# Editing a minibinder against 5-formyltetrahydrofolate cyclo-ligase

The site on this Flavobacteriales 5-formyltetrahydrofolate cyclo-ligase mixes leucine and isoleucine side chains with amides and acids, many of them in loops. A binder has to cover the greasy groups without stranding their polar neighbours, and here a 68-residue helical minibinder takes on that problem. All structures and outcomes are computed, and none has been checked by experiment.

Target sequence: MDKFTARKKYQTLRSKLSKNKILDLSIKIANNCLDLNIWSNENYHIYLSIDKKNEVDTKPIINILDGRQKNIIISKSDFKTYSLKNYLLNEDVILKENKYGIPEPINGIQINSDIIDVVFVPLLAYDSKGNRVGYGKGFYDRFLENLGSKTIKIGLSFFPPELLITNIDEKDIKLDYCVSPEKIFNFL

Starting binder: MKSRRKKRLLKFFIALDPEQLFDAFKKMTKKQLEKLEKLFKENKDDLGMSDETYEMIIAYLEIFAEEK

The predicted pose of the binder on its target:
């Protein structure tokens, strides 16, 4: 299946999920994250989910990270450079939706990507080799290129992987894991 | 420090190596640096850091704030 067909398929599948079903599946995903071998790390990057895109709800994972006293890093999109600016999430941070409905920090301490130990990666689809398909703007492709080689990259999905997604740029950074409601997929 | 989250914030900076610390301070505003300096001074005895580490962090906070 090529990436363009995979993007359309999974956008359609996600659009059929009710808000209650998204929350239920997102809690199962968060519970499965507890079984990952990541929890000795300190610095975790996580995206803030976009309700209108029916994304995996990341609030349950954020709650786990906060309860375990981990450093949580979130991002603001820079649409001039198609890059992410990273901010430390603390109690002083104010979140505001931008014109695309994306929650983002309007203040906070900006930090470099080199301190990030674990990153949770948004996606529409992924395959058995850890290739991923996003929304097509390249924000996470650029972001992942700037991470250290030891940074753990974890996809979150409501769905199992495709066997193979074709027409993927070979230079794109692969996932290490993807967590679904049913199981953890390991690509290492 | 009255909240766990304020102590977690300070421990985040204590754990950075000098290059990471300088990169973070370069990106902060003068007001953010001054607030962070106040938090470090108010919590000096609660964080388990050496006097040398404390004095280094305060000196760099003041230097970067003056350059803004």
């Amino acid at each position: 299946m090529d990436k363009f067909t995979a993007r359309k398929k999974y956008q359609t599948l996600r659009s059929k999920l009710s808000k209650n079903k998204i929350l239920d599946l997102s809690i199962k995903i968060a519970n499965n994250c507890l079984d990952l071998n990541i929890w000795s790390n300190e610095n975790y990057h996580i995206y803030l989910s976009i309700d209108k895109k029916n994304e995996v709800d990341t609030k349950p994972i954020i709650n786990i990270l906060d309860g375990r006293q981990k450093n949580i890093i979130i991002s603001k999109s820079d649409f001039k450079t198609y890059s992410l600016k990273n901010y430390l999430l603390n109690e002083d941070v104010i979140l505001k939706e931008n014109k695309y409905g994306i929650p983002e920090p309007i203040n906070g301490i900006q930090i470099n990507s080199d301190i990030i130990d674990v990153v949770f990666v948004p996606l529409l689809a992924y395959d058995s080799k850890g290739n991923r398909v996003g929304y097509g703007k390249g924000f996470y492709d650029r972001f992942l290129e700037n991470l250290g080689s030891k940074t753990i990259k974890i996809g979150l999905s409501f769905f199992p992987p495709e066997l193979l997604i074709t027409n993927i740029d070979e230079k794109d950074i692969k996932l290490d894991y993807c967590v679904s409601p049913e199981k953890i997929f390991n690509f290492l | 420090m009255k909240s766990r989250r304020k102590k977690r914030l300070l421990k985040f900076f204590i754990a950075l190596d000098p290059e990471q610390l300088f990169d973070a301070f370069k990106k902060m505003t003068k007001k953010q640096l001054e607030k962070l300096e106040k938090l470090f001074k108010e919590n000096k005895d609660d964080l388990g850091m050496s006097d040398e580490t404390y004095e280094m962090i305060i000196a760099y906070l003041e230097i970067f704030a003056e350059e803004k």

Edits always refer to the binder, and each design is built on the running best.

## Design 1: R8I/F12L/L16A

Binder Arg8 forms a salt bridge and a backbone hydrogen bond with target Asp66 and rests against Gln69. Binder Phe12 sits among target Asn71, Leu88, Ile111 and Ile115, while binder Leu16 grazes Ile115. The design severely underperforms the start in silico and has no reliable docking. Lost charge pairing and reduced hydrophobic bulk are both plausible causes.

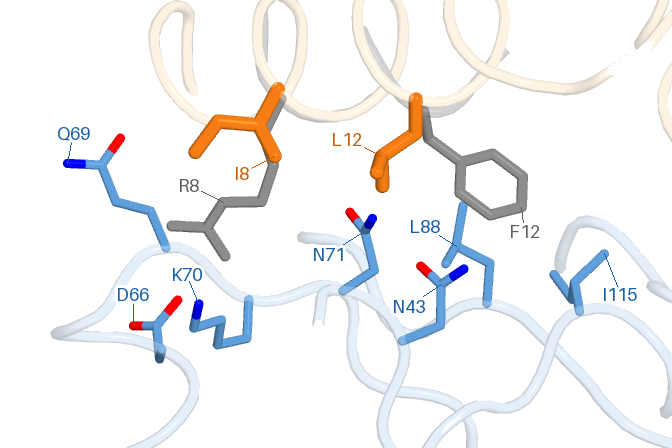
F12L and R8I overlaid on the earlier pose near target Asp66, Gln69, Leu88 and Ile115, with old side chains gray, new ones orange and target residues blue. In every panel, a dashed line is a polar contact in that particular model; only those that persist from model to model count as bonds in the text.

## Design 2: M28W

Binder Met28, in a loop, lies against target Ile109. Tryptophan underperforms by a wide margin in silico, leaving the complex uncertain. A rigid double ring may not fit where a flexible chain does.

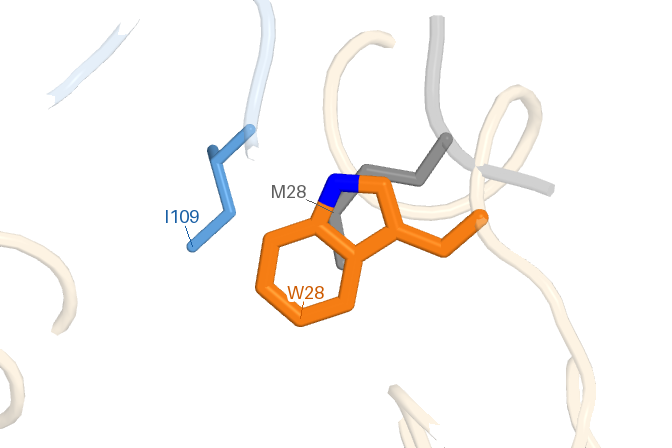
M28W beside target Ile109.

## Design 3: R8Q/L9V/D23P

Binder Arg8 pairs with target Asp66, binder Leu9 brushes target Leu88, Asn90 and Ile109, and binder Asp23 hydrogen-bonds to target Asn112. In silico the trio underperforms badly, with no trustworthy binding mode. Glutamine removes a charge and proline could distort the second helix, but the effects cannot be separated.

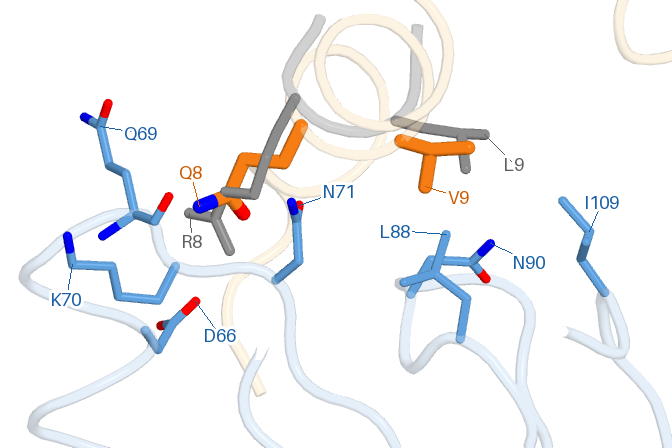
R8Q and L9V near target Asp66, Gln69, Leu88 and Asn90.

## Design 4: M28F

Phenylalanine replaces binder Met28 and its contact with target Ile109. This design greatly underperforms in silico and cannot be placed with confidence. Both aromatics fare poorly, suggesting that shape or flexibility matters here beyond hydrophobicity.

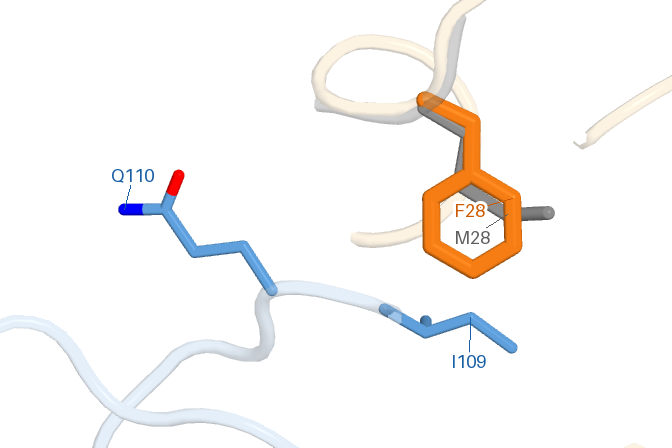
M28F overlaid on the earlier pose beside target Ile109 and Gln110.

## Design 5: F12Y

A hydroxyl is added to binder Phe12, the ring lodged against target Asn71, Leu88, Ile111 and Ile115. The result underperforms heavily in silico, and the docking becomes unreliable. The hydroxyl may crowd the patch or be buried without a partner.

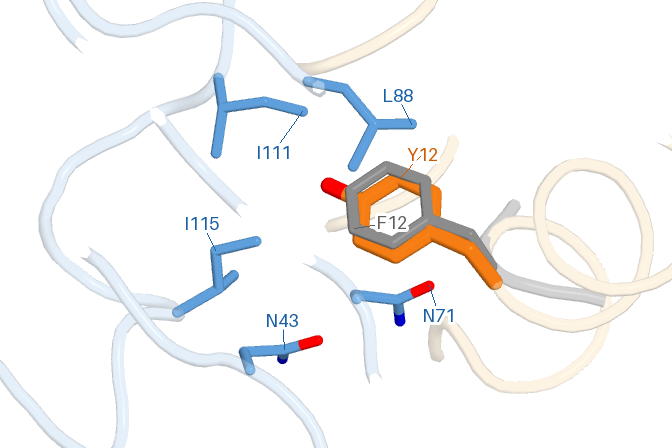
F12Y among target Asn43, Asn71, Leu88, Ile111 and Ile115.

## Design 6: A24T

Binder Ala24, on the second helix, just reaches target Gln110. Threonine outperforms the start in silico and becomes the running best. It lightly touches target Ile109, Gln110, Ile111 and Ile115, and binder Leu16 now settles against Ile115. The modest extra volume probably fills a gap beside the isoleucines.

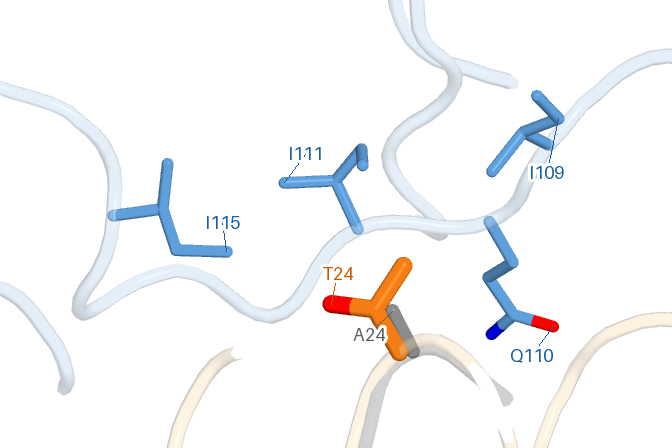
A24T near target Ile109, Gln110, Ile111 and Ile115.

## Design 7: R8K

In the running best, binder Arg8 bridges to target Asp66 and leans on Gln69. Lysine performs about equally in silico and is not kept. It loses the salt bridge but touches target Gln69 and Lys70 and hydrogen-bonds to the Lys70 backbone, which may compensate.

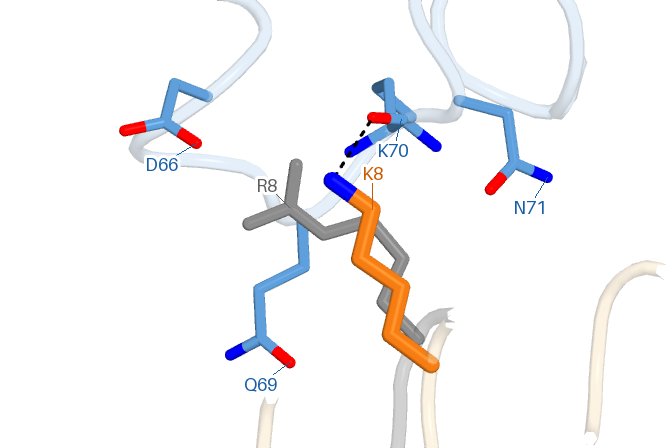
R8K with target Asp66, Gln69, Lys70 and Asn71.

## Design 8: R5D

This edit reverses the charge of binder Arg5, which forms a salt bridge with target Asp66. It outperforms the running best in silico and is carried forward. Asp5 sits near target Asp66 and Glu91, both also negative, so the contacts do not explain the gain. One possibility is that an acid stabilizes the start of this very basic helix.

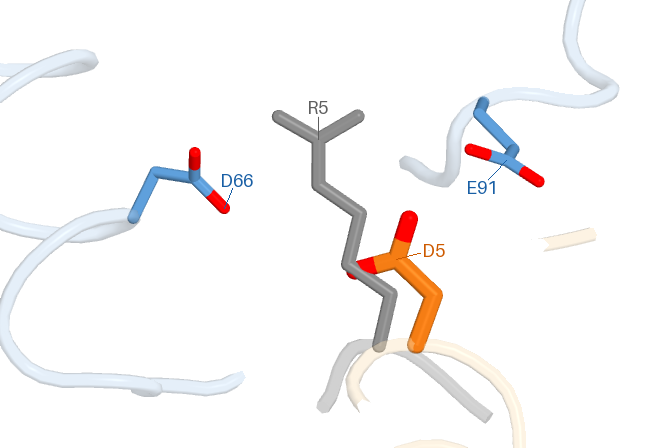
R5D near target Asp66 and Glu91.

## Design 9: R8K/K26S/K27W

Binder Arg8 engages target Asp66, Gln69 and the Lys70 backbone. Binder Lys26 has no lasting target partner, while binder Lys27 lies along target Gln110 and hydrogen-bonds to Asn112. The combination underperforms in silico and is dropped. Lys8 lacks the salt bridge, and Trp27 trades the hydrogen bond for packing against target Gln110, Ile111 and Asn112. Ser26 makes no contact but could weaken its helix, so the cause stays open.

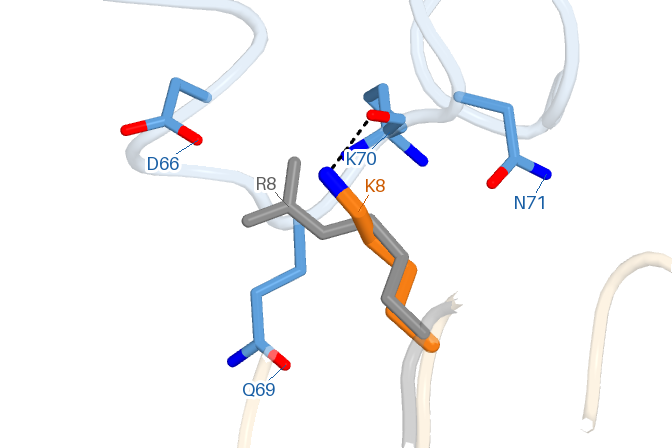
The R8K edit near target Asp66, Gln69, Lys70 and Asn71.

## Design 10: L9I

Binder Leu9 skims target Leu88, Asn90 and Ile109. Its isomer underperforms in silico, so leucine stays. Ile9 presses against target Asn90, and binder Arg4 loses its contact with target Gln69. Branching near the backbone may nudge the first helix out of position.

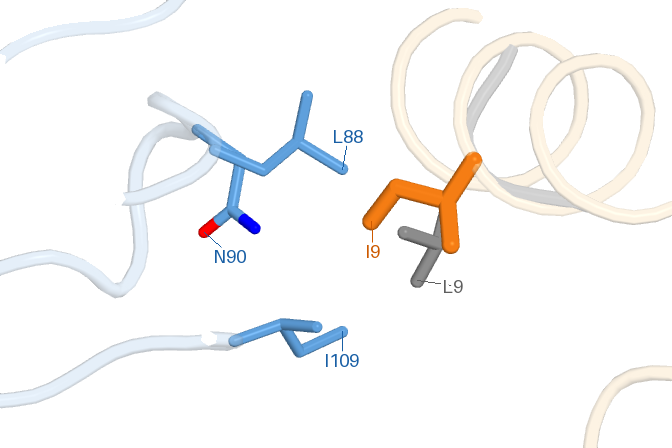
L9I beside target Leu88, Asn90 and Ile109.

## Design 11: K2S/K27W/A59G

Binder Lys2 makes a backbone hydrogen bond with target Glu91, binder Lys27 contacts target Gln110 and Asn112, and binder Ala59 is off the interface. Together the edits outperform the running best in silico, and all three are kept.

Ser2 adds a hydrogen bond to Glu91, Trp27 covers target Gln110, Ile111 and Asn112, and Gly59 makes no contact. Binder Met1 shifts from target Glu91 to Asp92. Binder Asp5 leaves target Asp66, meets Asn90 and hydrogen-bonds to the Glu91 backbone. A better-seated N-terminus may explain the gain, but no edit is isolated, and Trp27 also appears in the underperforming design 9.

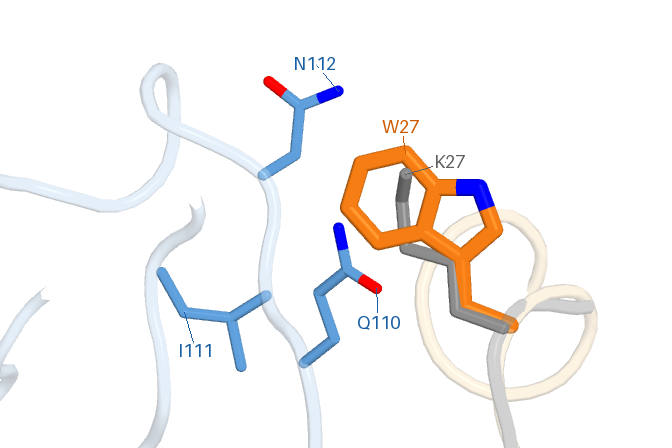
The K27W edit against target Gln110, Ile111 and Asn112.

## Design 12: F12R

Arginine takes the place of binder Phe12 against target Asn71, Leu88, Ile111 and Ile115. The design underperforms drastically in silico, with no dependable pose. A charge probably suits this largely nonpolar patch poorly, and with the tyrosine result this points to a need for a plain hydrophobic ring.

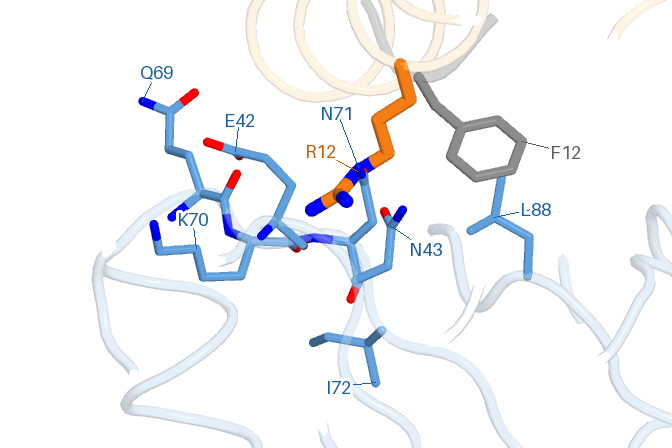
F12R overlaid on the earlier pose near target Asn43, Asn71, Ile72 and Leu88.

## Design 13: I63E

Binder Ile63, on the fourth helix, has no regular contact with the target. Glutamate leaves performance in silico essentially unchanged and is not adopted. It too stays off the interface, which likely explains the tolerance.

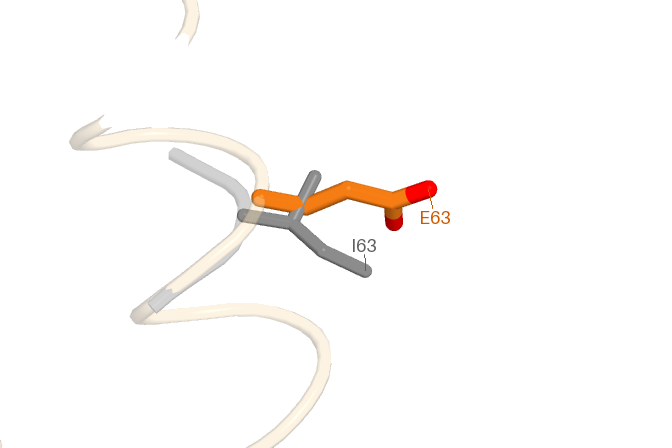
I63E, with no target residue close enough to draw.

## Design 14: Y60L

Binder Tyr60 shares that helix and likewise lacks a target partner. The leucine version roughly matches the running best in silico, and tyrosine stays. Leu60 gains no contact, so the interface seems indifferent to the swap.

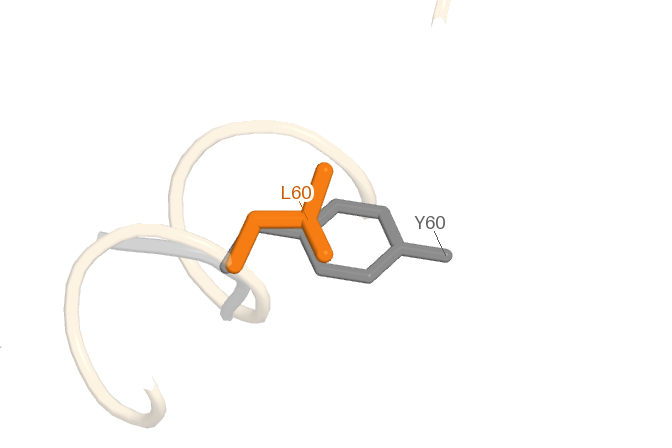
Y60L, with no target residue in range.

## Design 15: R4K/R8G/L9R

Binder Arg4 hydrogen-bonds to the backbone of target Asp66, and binder Arg8 engages Asp66, Gln69 and Lys70. Binder Leu9 lightly meets target Leu88, Asn90 and Ile109. In silico this set underperforms by a large margin and yields no credible docking. Glycine removes a side chain and may loosen the helix, while Arg9 brings charge near hydrophobic residues, though no single edit can be blamed.

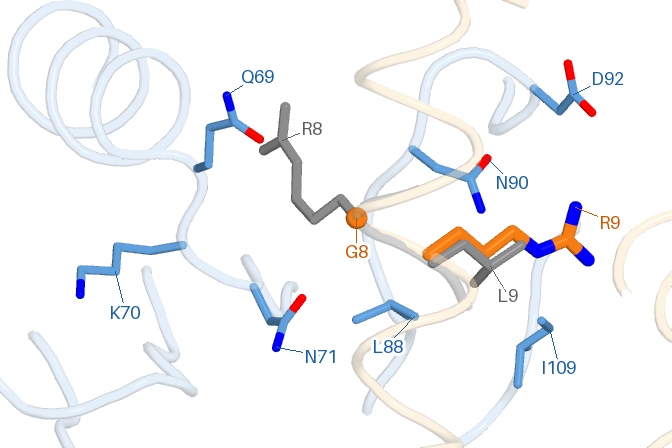
R8G and L9R overlaid on the earlier pose near target Gln69, Lys70, Leu88 and Asn90.

## Design 16: R8K/F22R/E34L

Binder Arg8 holds target Asp66, Gln69 and the Lys70 backbone, whereas binder Phe22 and Glu34 lie off the interface. The design is about level with the running best in silico and is set aside. Lys8 preserves those interactions, including the salt bridge, and Arg22 and Leu34 add none. Lysine again looks like a workable substitute.

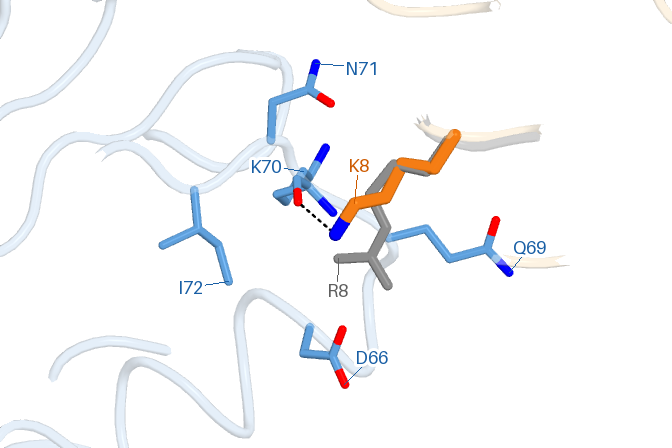
The R8K edit near target Asp66, Gln69, Lys70, Asn71 and Ile72.

## Design 17: L47I

Binder Leu47, on the third helix, makes no sustained target contact. Isoleucine neither outperforms nor underperforms appreciably in silico, so leucine remains. The new side chain also misses the target, consistent with a neutral swap.

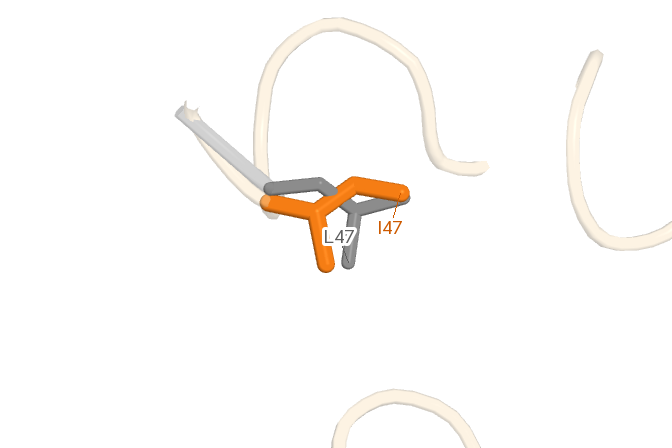
L47I, with no target residue nearby to draw.

## The overall best

Design 11 is the overall best, carrying K2S/R5D/A24T/K27W/A59G. It far outperforms the start in silico, and its interface is predicted with confidence.

Final binder: MSSRDKKRLLKFFIALDPEQLFDTFKWMTKKQLEKLEKLFKENKDDLGMSDETYEMIIGYLEIFAEEK

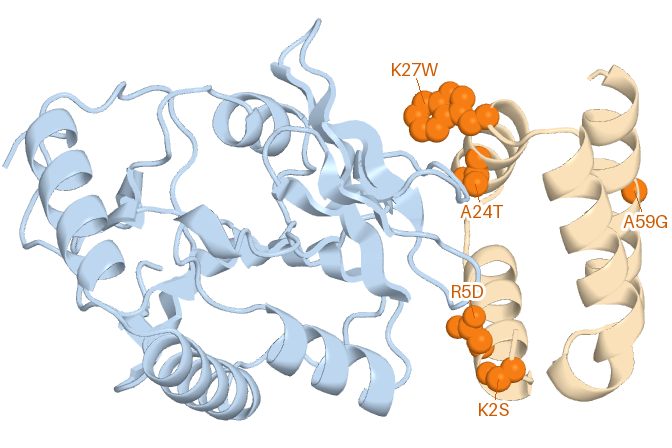
The final complex, with the target pale blue, the binder pale orange and side chains that differ from the start as orange spheres.

## What this target wants

The predictions favor a hydrophobic centre, with binder Phe12 against target Leu88, Ile111 and Ile115, binder Phe13 and Met28 on target Ile109, and binder Leu16 and Gln20 on Ile115. Threonine suits binder position 24 better than alanine, and leucine suits position 9 better than isoleucine.

At the rim, they favor a long, positive side chain at binder position 8, facing target Asp66 and the Lys70 backbone. Aspartate is preferred to arginine at position 5, despite nearby acids. Binder Ser2 at target Glu91 and binder Trp27 over target Gln110 to Asn112 are supported only as part of a group. Binder Arg4, Gln32 and Lys35 supply further polar links to target Asp66, Gly108 and Asp92, respectively.

The predictions argue against tyrosine or arginine at binder position 12 and against aromatics at 28. Every design lacking a positive charge at 8 also fares very poorly, though each carries other edits. Off the interface, the swaps at binder positions 47, 60 and 63 make little predicted difference.